The binder covered a patch of short strands and loops on a bacterial cupin type-1 domain-containing protein, where glycines, prolines and hydrophobic side chains lay among charged ones. The binder, a 64-residue miniprotein, met this surface with two helices. All structures and binding outcomes here were computed, not measured.

Target sequence: MQRIHIDDAEGTLFPAGRRTRVLVGKDSPLQAKGFVMGRVRIFPGGSIPPHEHFNEEIYHILSGSGEMEAGNETETVRAGDTVYLDPNIPHTLRNTGGSDMEILFVYSPAGVVEHWQEELEGKR

Starting binder: SARERDEDYQEWKRQFKESVRRGPSPAEKEELKRQAAGLLLFLKKDPAEFEEFSRFVEEDLLRQ

Predicted starting complex, target first:
Amino acid sequence: MQRIHIDDAEGTLFPAGRRTRVLVGKDSPLQAKGFVMGRVRIFPGGSIPPHEHFNEEIYHILSGSGEMEAGNETETVRAGDTVYLDPNIPHTLRNTGGSDMEILFVYSPAGVVEHWQEELEGKR
Amino acid sequence: SARERDEDYQEWKRQFKESVRRGPSPAEKEELKRQAAGLLLFLKKDPAEFEEFSRFVEEDLLRQ
Repeated sequence: MQRIHIDDAEGTLFPAGRRTRVLVGKDSPLQAKGFVMGRVRIFPGGSIPPHEHFNEEIYHILSGSGEMEAGNETETVRAGDTVYLDPNIPHTLRNTGGSDMEILFVYSPAGVVEHWQEELEGKR
Repeated sequence: SARERDEDYQEWKRQFKESVRRGPSPAEKEELKRQAAGLLLFLKKDPAEFEEFSRFVEEDLLRQ
């Protein structure tokens, strides 16, 4: 059995105002063959900016509220909501609340999504 | 932890100022305005930082 606590996952602070922590996947002692799992803390006014990838994905909202865009649909989301994102659907999540938003994400297949590095480099 | 969260906000503020100084596009400016609102909410607890950051936003983001 291998284990990590989120407090021991430094993660990456993104310019769009969030910290993303991969808990199963890159830079974690936990590796899965079929998926990546992690957490995101999105600051008030912050976001996971528009992007798409071939992986199917879910976001589960642990706390806070915000606006979820997927394709041509927009919905308010709050703690307890789960959103399923089809492969290749463009999507973004914005924290429109006054406190931090916390989410859990899982995507499949496993691997590193290119938009993270592109965002850090200013290409997105 | 509260200390880690405060450190993240300070680093985000630093990155925000760099983004403004790089000369954002109109679409990027709208995103930065939302970020500024969030940062101001956090900074309300420190009047000096709040005032300094408000001035930066007004002069460097909004006055363009």

## Variant 1

E4V+R5F+E11I made three charged helix 1 residues hydrophobic. E4 and R5 had formed salt bridges with target R21 and D100, and E11 had rested on target L13. The model indicated that this likely diminished binding. It found no reliable pose, perhaps because greasy side chains could not satisfy the charged partners.

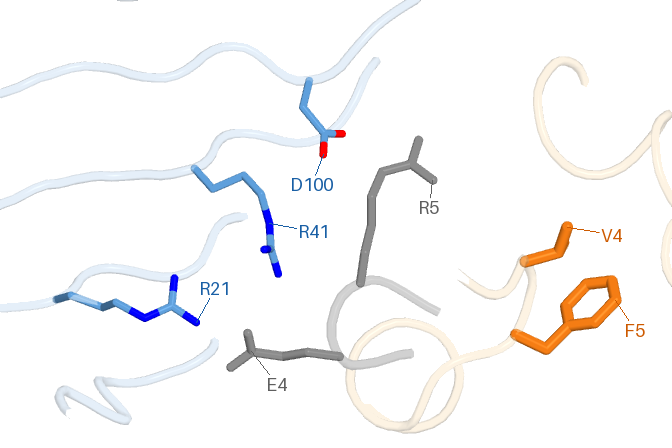
R5F+E4V overlaid on the earlier pose near target R21, R41 and D100, with old side chains gray, new ones orange and target residues blue. Only one of the repeated predictions is pictured each time, with dashes for its possible hydrogen bonds; the description keeps to bonds found in a majority of the models.

## Variant 2

Q35E+L39M+L41A altered helix 2, where Q35 and L39 had grazed the target's loops and L41 had lain against target P44 and G98. The variant was predicted to bind worse. E35 and M39 stayed peripheral, while A41 lost contact. Binder W12 and F42 gained packing on target P44, apparently without compensating.

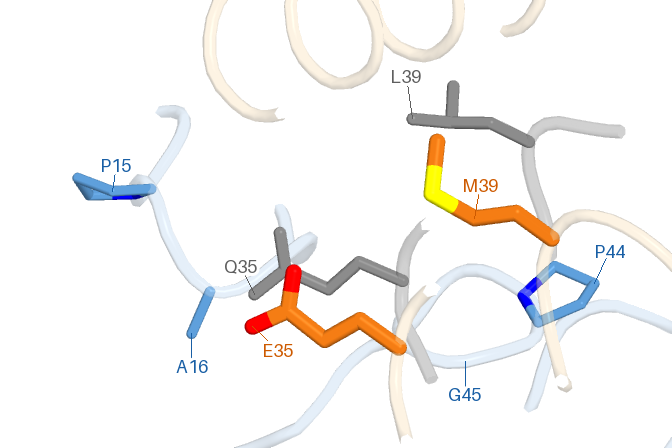
Q35E+L39M beside target P15, A16, P44 and G45.

## Variant 3

D8P+E11Q+L41F replaced D8, which had paired with target R19 and R41 and touched target F43, along with E11 and L41. Predicted affinity fell far below the running best, with no dependable pose. Proline removed the charge and may also have distorted helix 1.

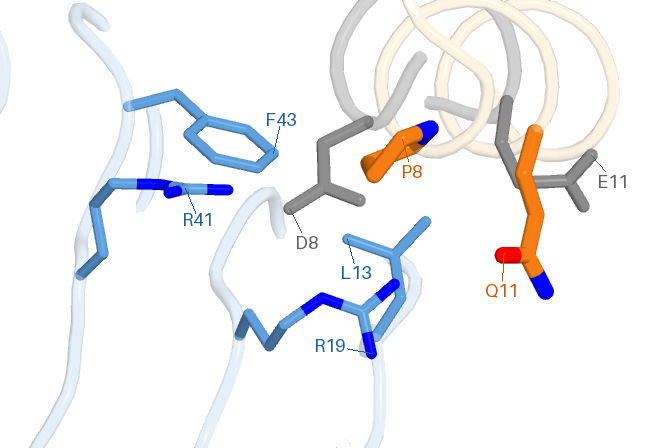
D8P+E11Q overlaid on the earlier pose near target L13, R19, R41 and F43.

## Variant 4

E4I+D8E+L41V changed both acids facing the target's arginines and shortened the leucine over target P44. Modelled binding became much weaker, and the placement was uncertain. Keeping a negative charge at position 8 was not enough in this combination.

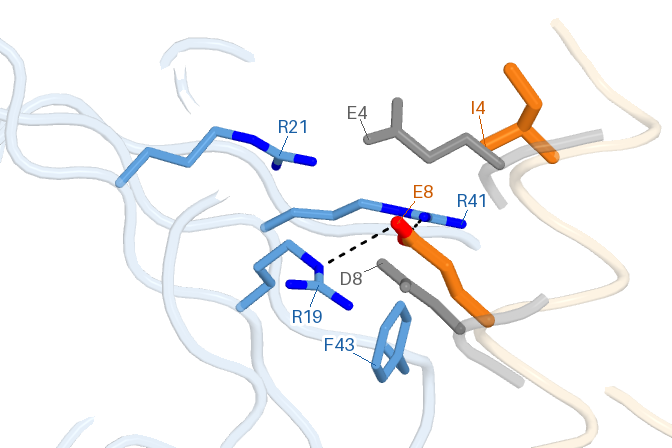
D8E+E4I near target R19, R21, R41 and F43.

## Variant 5

R5K+D8H+Y9V changed the charged pairings of R5 and D8, plus Y9, which had packed on target F43 and hydrogen-bonded to target D100. According to the model, binding likely dropped sharply. No trustworthy pose emerged. Histidine lacked the negative charge and valine the ring and hydroxyl, so either could have contributed.

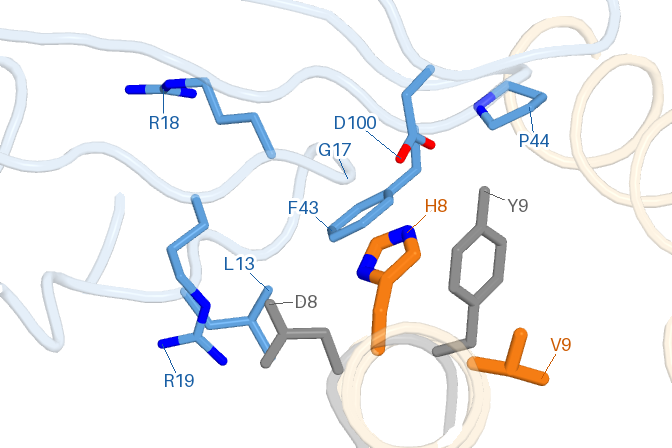
D8H+Y9V near target R19, F43, P44 and D100.

## Variant 6

R5Y+Q15I+L41V replaced the arginine paired with target D100, a glutamine skimming target L13 to P15, and the leucine over target P44. The prediction was about even, so the starting design remained the running best. Y5 hydrogen-bonded to target D100 and leaned on target R41, I15 settled on target P15, and V41 only brushed target G98. Gains and losses may have cancelled, but the salt bridge at position 5 appeared replaceable.

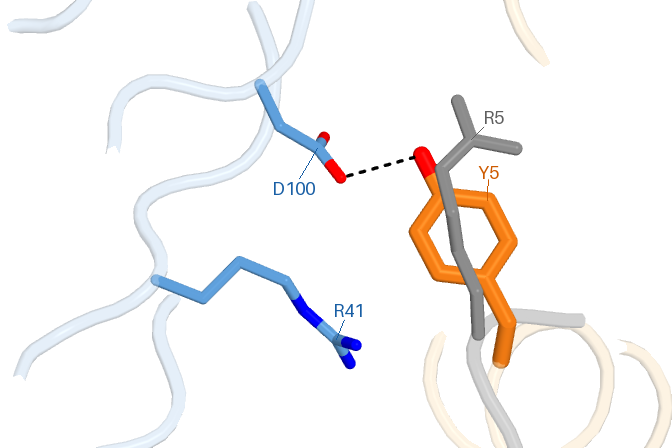
R5Y beside target R41 and D100.

## Variant 7

E11K+E31N+L39K changed the contact with target L13, a hydrogen bond from E31 to target S47, and a light touch on target P44. Predicted affinity was greatly reduced, with no settled pose. K11 may have been repelled by nearby target R19.

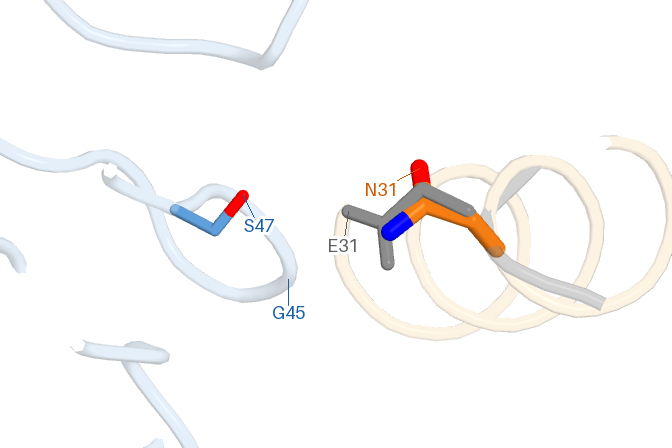
E31N overlaid on the earlier pose near target G45 and S47.

## Variant 8

D8N+E11D+E31Q made conservative swaps opposite the target's arginine pair, L13 and S47, respectively. These made computed binding much weaker and left the pose unresolved. Asparagine matched aspartate's size but could not form salt bridges, a plausible cause.

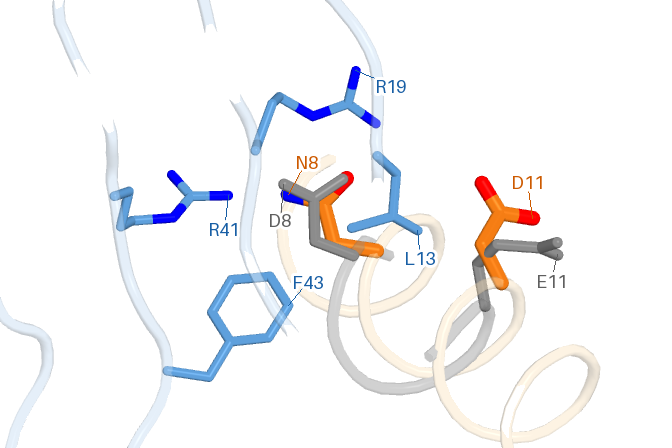
D8N+E11D overlaid on the earlier pose near target L13, R19, R41 and F43.

## Variant 9

Y9W+W12I+Q35N changed Y9, the lightly engaged Q35, and W12. That tryptophan had covered target A16, G17, F43, G45 and G46 and hydrogen-bonded to the backbone of target P15. The model suggested a steep loss of binding and offered no reliable pose. Glycines expose backbone that suits a flat ring, and isoleucine could supply neither that shape nor the hydrogen bond.

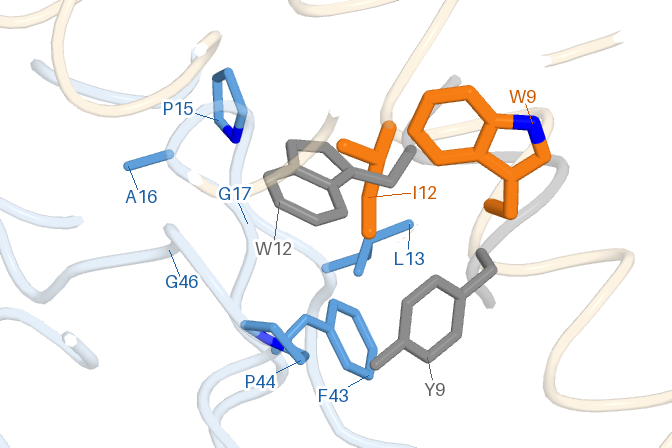
W12I+Y9W near target P15, A16, G17, F43 and G46.

## Variant 10

E4R+Y9E+R34Q replaced the partner of target R21, the tyrosine on target F43, and an arginine close to the like-charged target R94. This variant was expected to bind worse. R4 found a salt bridge to target E10 but sat near target R19 and R21. E9 lost contact, Q34 grazed target G45, and binder L41 left target G98. Repulsion and lost packing probably outweighed the new pairing.

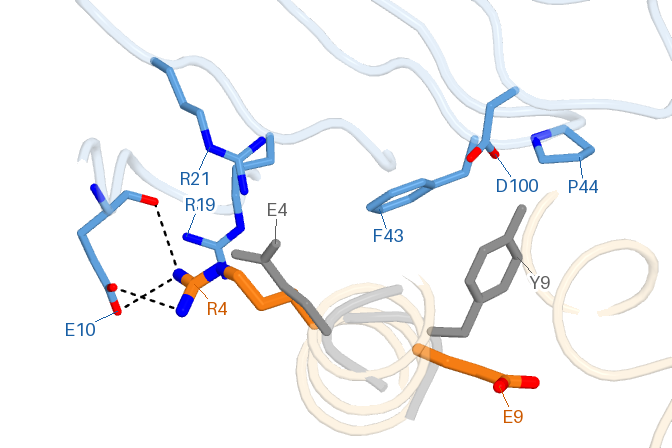
E4R+Y9E near target E10, R19, R21, F43 and D100.

## Variant 11

R5D+D8E+G38A reversed the charge facing target D100, lengthened the acid facing target R19 and R41, and added a methyl where G38 had skirted target P44 and G45. Against the running best, predicted affinity dropped steeply, with no credible pose. Repulsion between D5 and target D100 was one possible cause.

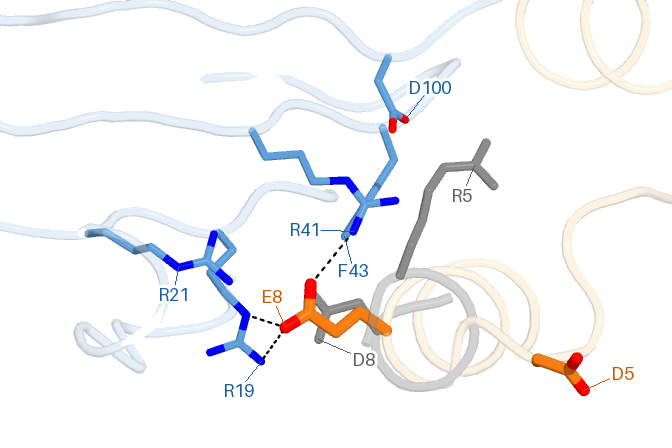
D8E+R5D near target R19, R21, R41, F43 and D100.

## Variant 12

D8S+Q15G+L41Y trimmed the residues facing the target's arginines and P15, and enlarged the one over target P44. Modelled binding became far weaker and the pose doubtful. Serine gave up the charge pairing, and glycine may have loosened the helix.

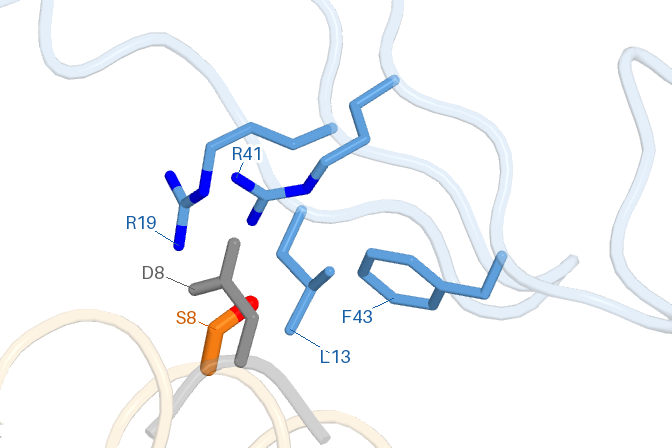
D8S overlaid on the earlier pose near target L13, R19, R41 and F43.

## Variant 13

R5Q+Q15M+E31R replaced the salt bridge to target D100, the glutamine skimming target L13 to P15, and the hydrogen bond to target S47. The model indicated that this likely enhanced binding, and it became the running best. Q5 hydrogen-bonded to target D100, M15 packed against target L13 and P15, and R31 only grazed target R124. Methionine's flexible, nonpolar chain plausibly suited that hydrophobic patch, although no edit was tested alone.

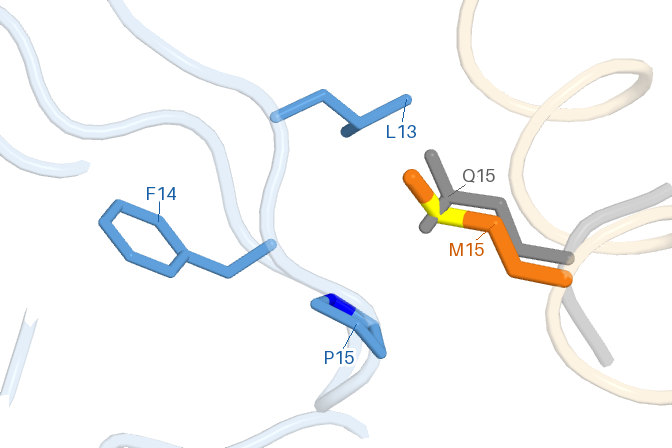
Q15M beside target L13, F14 and P15.

## Variant 14

W12Q+M15W+G38M removed the ring over the target's glycines and added bulk opposite target L13 and P15 and beside target P44. The variant was predicted to bind far worse and had no dependable pose. Glutamine probably could not cover the same surface, and the larger residues may have crowded the interface.

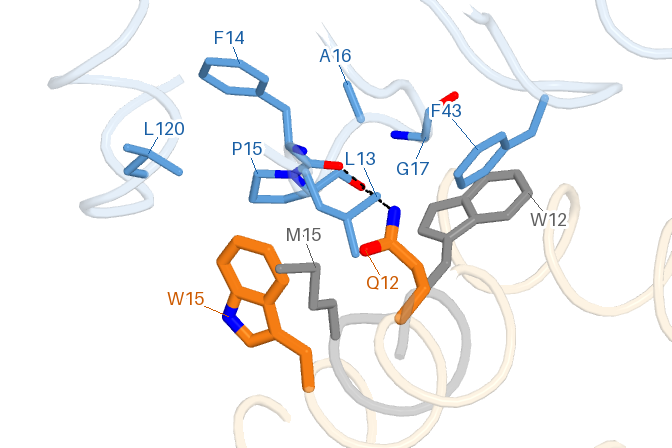
W12Q+M15W near target L13, P15, A16, G17 and F43.

## Variant 15

K17I+K44R+D46N changed residues in helix 1, helix 2 and a loop, none in steady contact with the target. Predicted affinity rose, and all three were carried into the running best. The new side chains also stayed clear of the target, though binder Y9 gained packing on target P44. The contacts did not clearly explain the gain, which may have come through the binder's own fold.

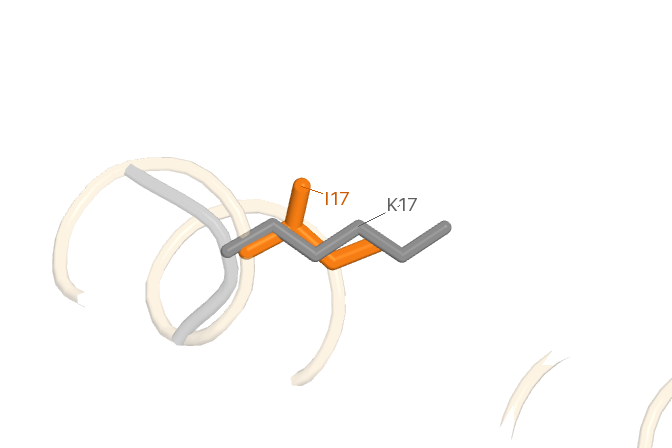
K17I, with no target residue close enough to draw.

## Variant 16

D8E+Y9F+M15I altered the acid paired with target R19, the tyrosine bonded to target D100, and the methionine on target L13 and P15. Computed binding became much weaker. E8 formed salt bridges with target R19, R21 and R41, and binder E11 also paired with target R19. However, F9 lost the hydrogen bond and most packing, I15 kept only target L13, and binder R34 and Q35 lost their packing. The extra salt bridges apparently could not offset the looser fit.

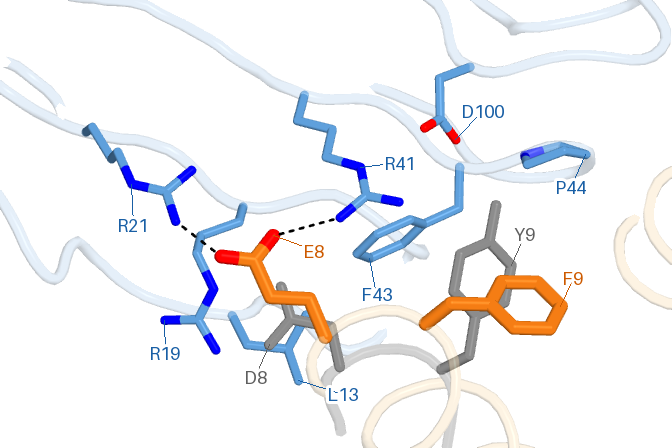
D8E+Y9F near target R19, R21, R41, F43 and D100.

## Variant 17

W12S+R34Y+G38N replaced the central tryptophan, the arginine lying against target R94, and the glycine beside target G45. The model suggested that binding likely diminished. The pose shifted, with Y34 hydrogen-bonding to target R94 and N38 to the backbone of target G45 and N95. S12 retained only target F43, and binder Y9 lost target P44 and D100. Helix 2's gains seemingly did not repay helix 1's losses.

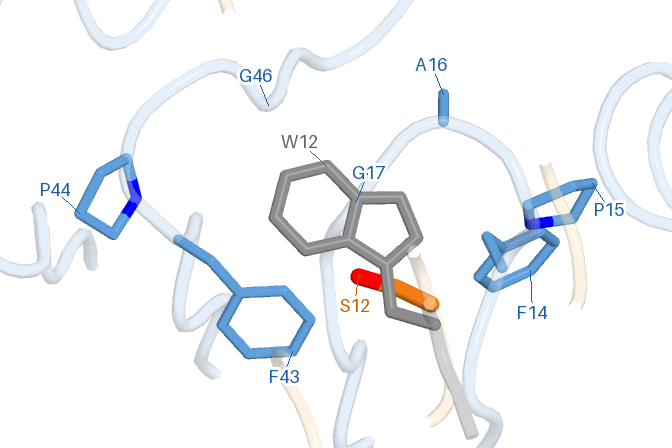
W12S near target P15, A16, G17, F43 and G46.

## Variant 18

D8P+R31Q+L41I changed the partner of target R19 and two residues lightly touching the target, R31 at R124 and L41 at P44 and G98. The variant was expected to bind far worse, and its pose was unreliable. Proline again removed the acid and probably strained the helix.

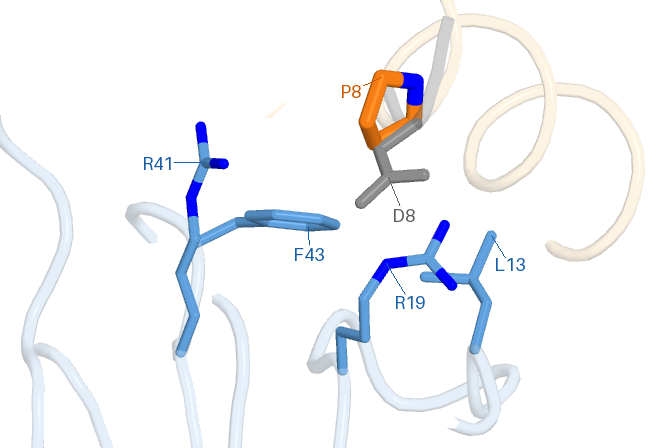
D8P near target L13, R19, R41 and F43.

## Variant 19

Q5L+R31N+Q35M replaced the hydrogen bond to target D100, the slight touch on target R124, and the glutamine resting on target A16. Predicted affinity fell far below the running best. L5 only brushed target R41, F43 and D100, N31 lost contact, and M35 stayed on target A16. The missing hydrogen bond at position 5 may have contributed.

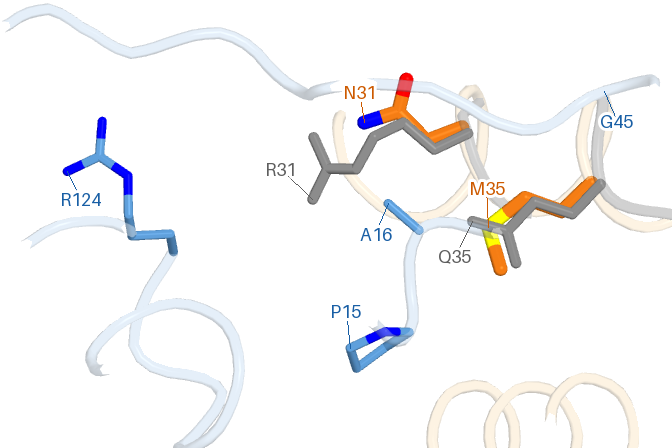
Q35M+R31N near target P15, A16, G45 and R124.

## The final design

The overall best was variant 15, carrying R5Q+Q15M+K17I+E31R+K44R+D46N. It was predicted to bind far better than the starting design, with a confidently modelled interface.

Final binder: SAREQDEDYQEWKRMFIESVRRGPSPAEKERLKRQAAGLLLFLRKNPAEFEEFSRFVEEDLLRQ

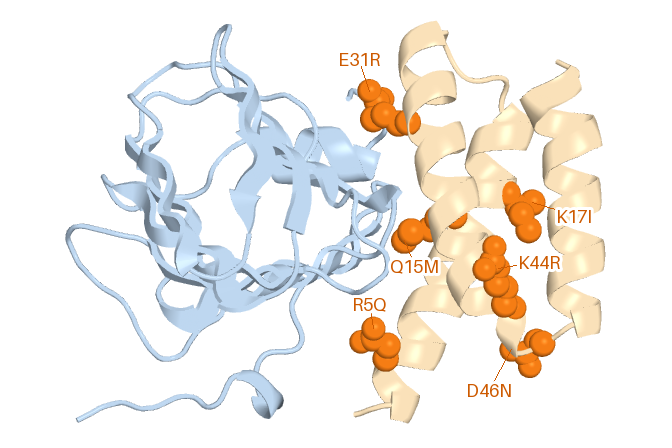
The final complex, with the target pale blue, the binder pale orange and side chains that differ from the start as orange spheres.

## What the target wants

Because edits came in threes, the preferences at each position remained inferences. The predictions favored an interface carried by helix 1, with W12 spread over the target's glycine-rich surface and bonded to the backbone of target P15. They also favored D8 against target R19 and F43, and Y9, whose ring met target F43 and P44 while its hydroxyl reached target D100. Every variant changing one of these three was predicted to bind worse, even with glutamate at 8 or phenylalanine at 9.

Position 5 did best with a hydrogen-bond donor for target D100, notably glutamine, and position 15 with methionine across target L13 and P15. Binder E11 on target L13, R34 on target R94 and Q35 on target A16 completed the interface, and no variant replacing them helped. The predictions argued against an acid or a purely hydrophobic residue at 5, proline at 8, smaller residues at 12, and added bulk at 38.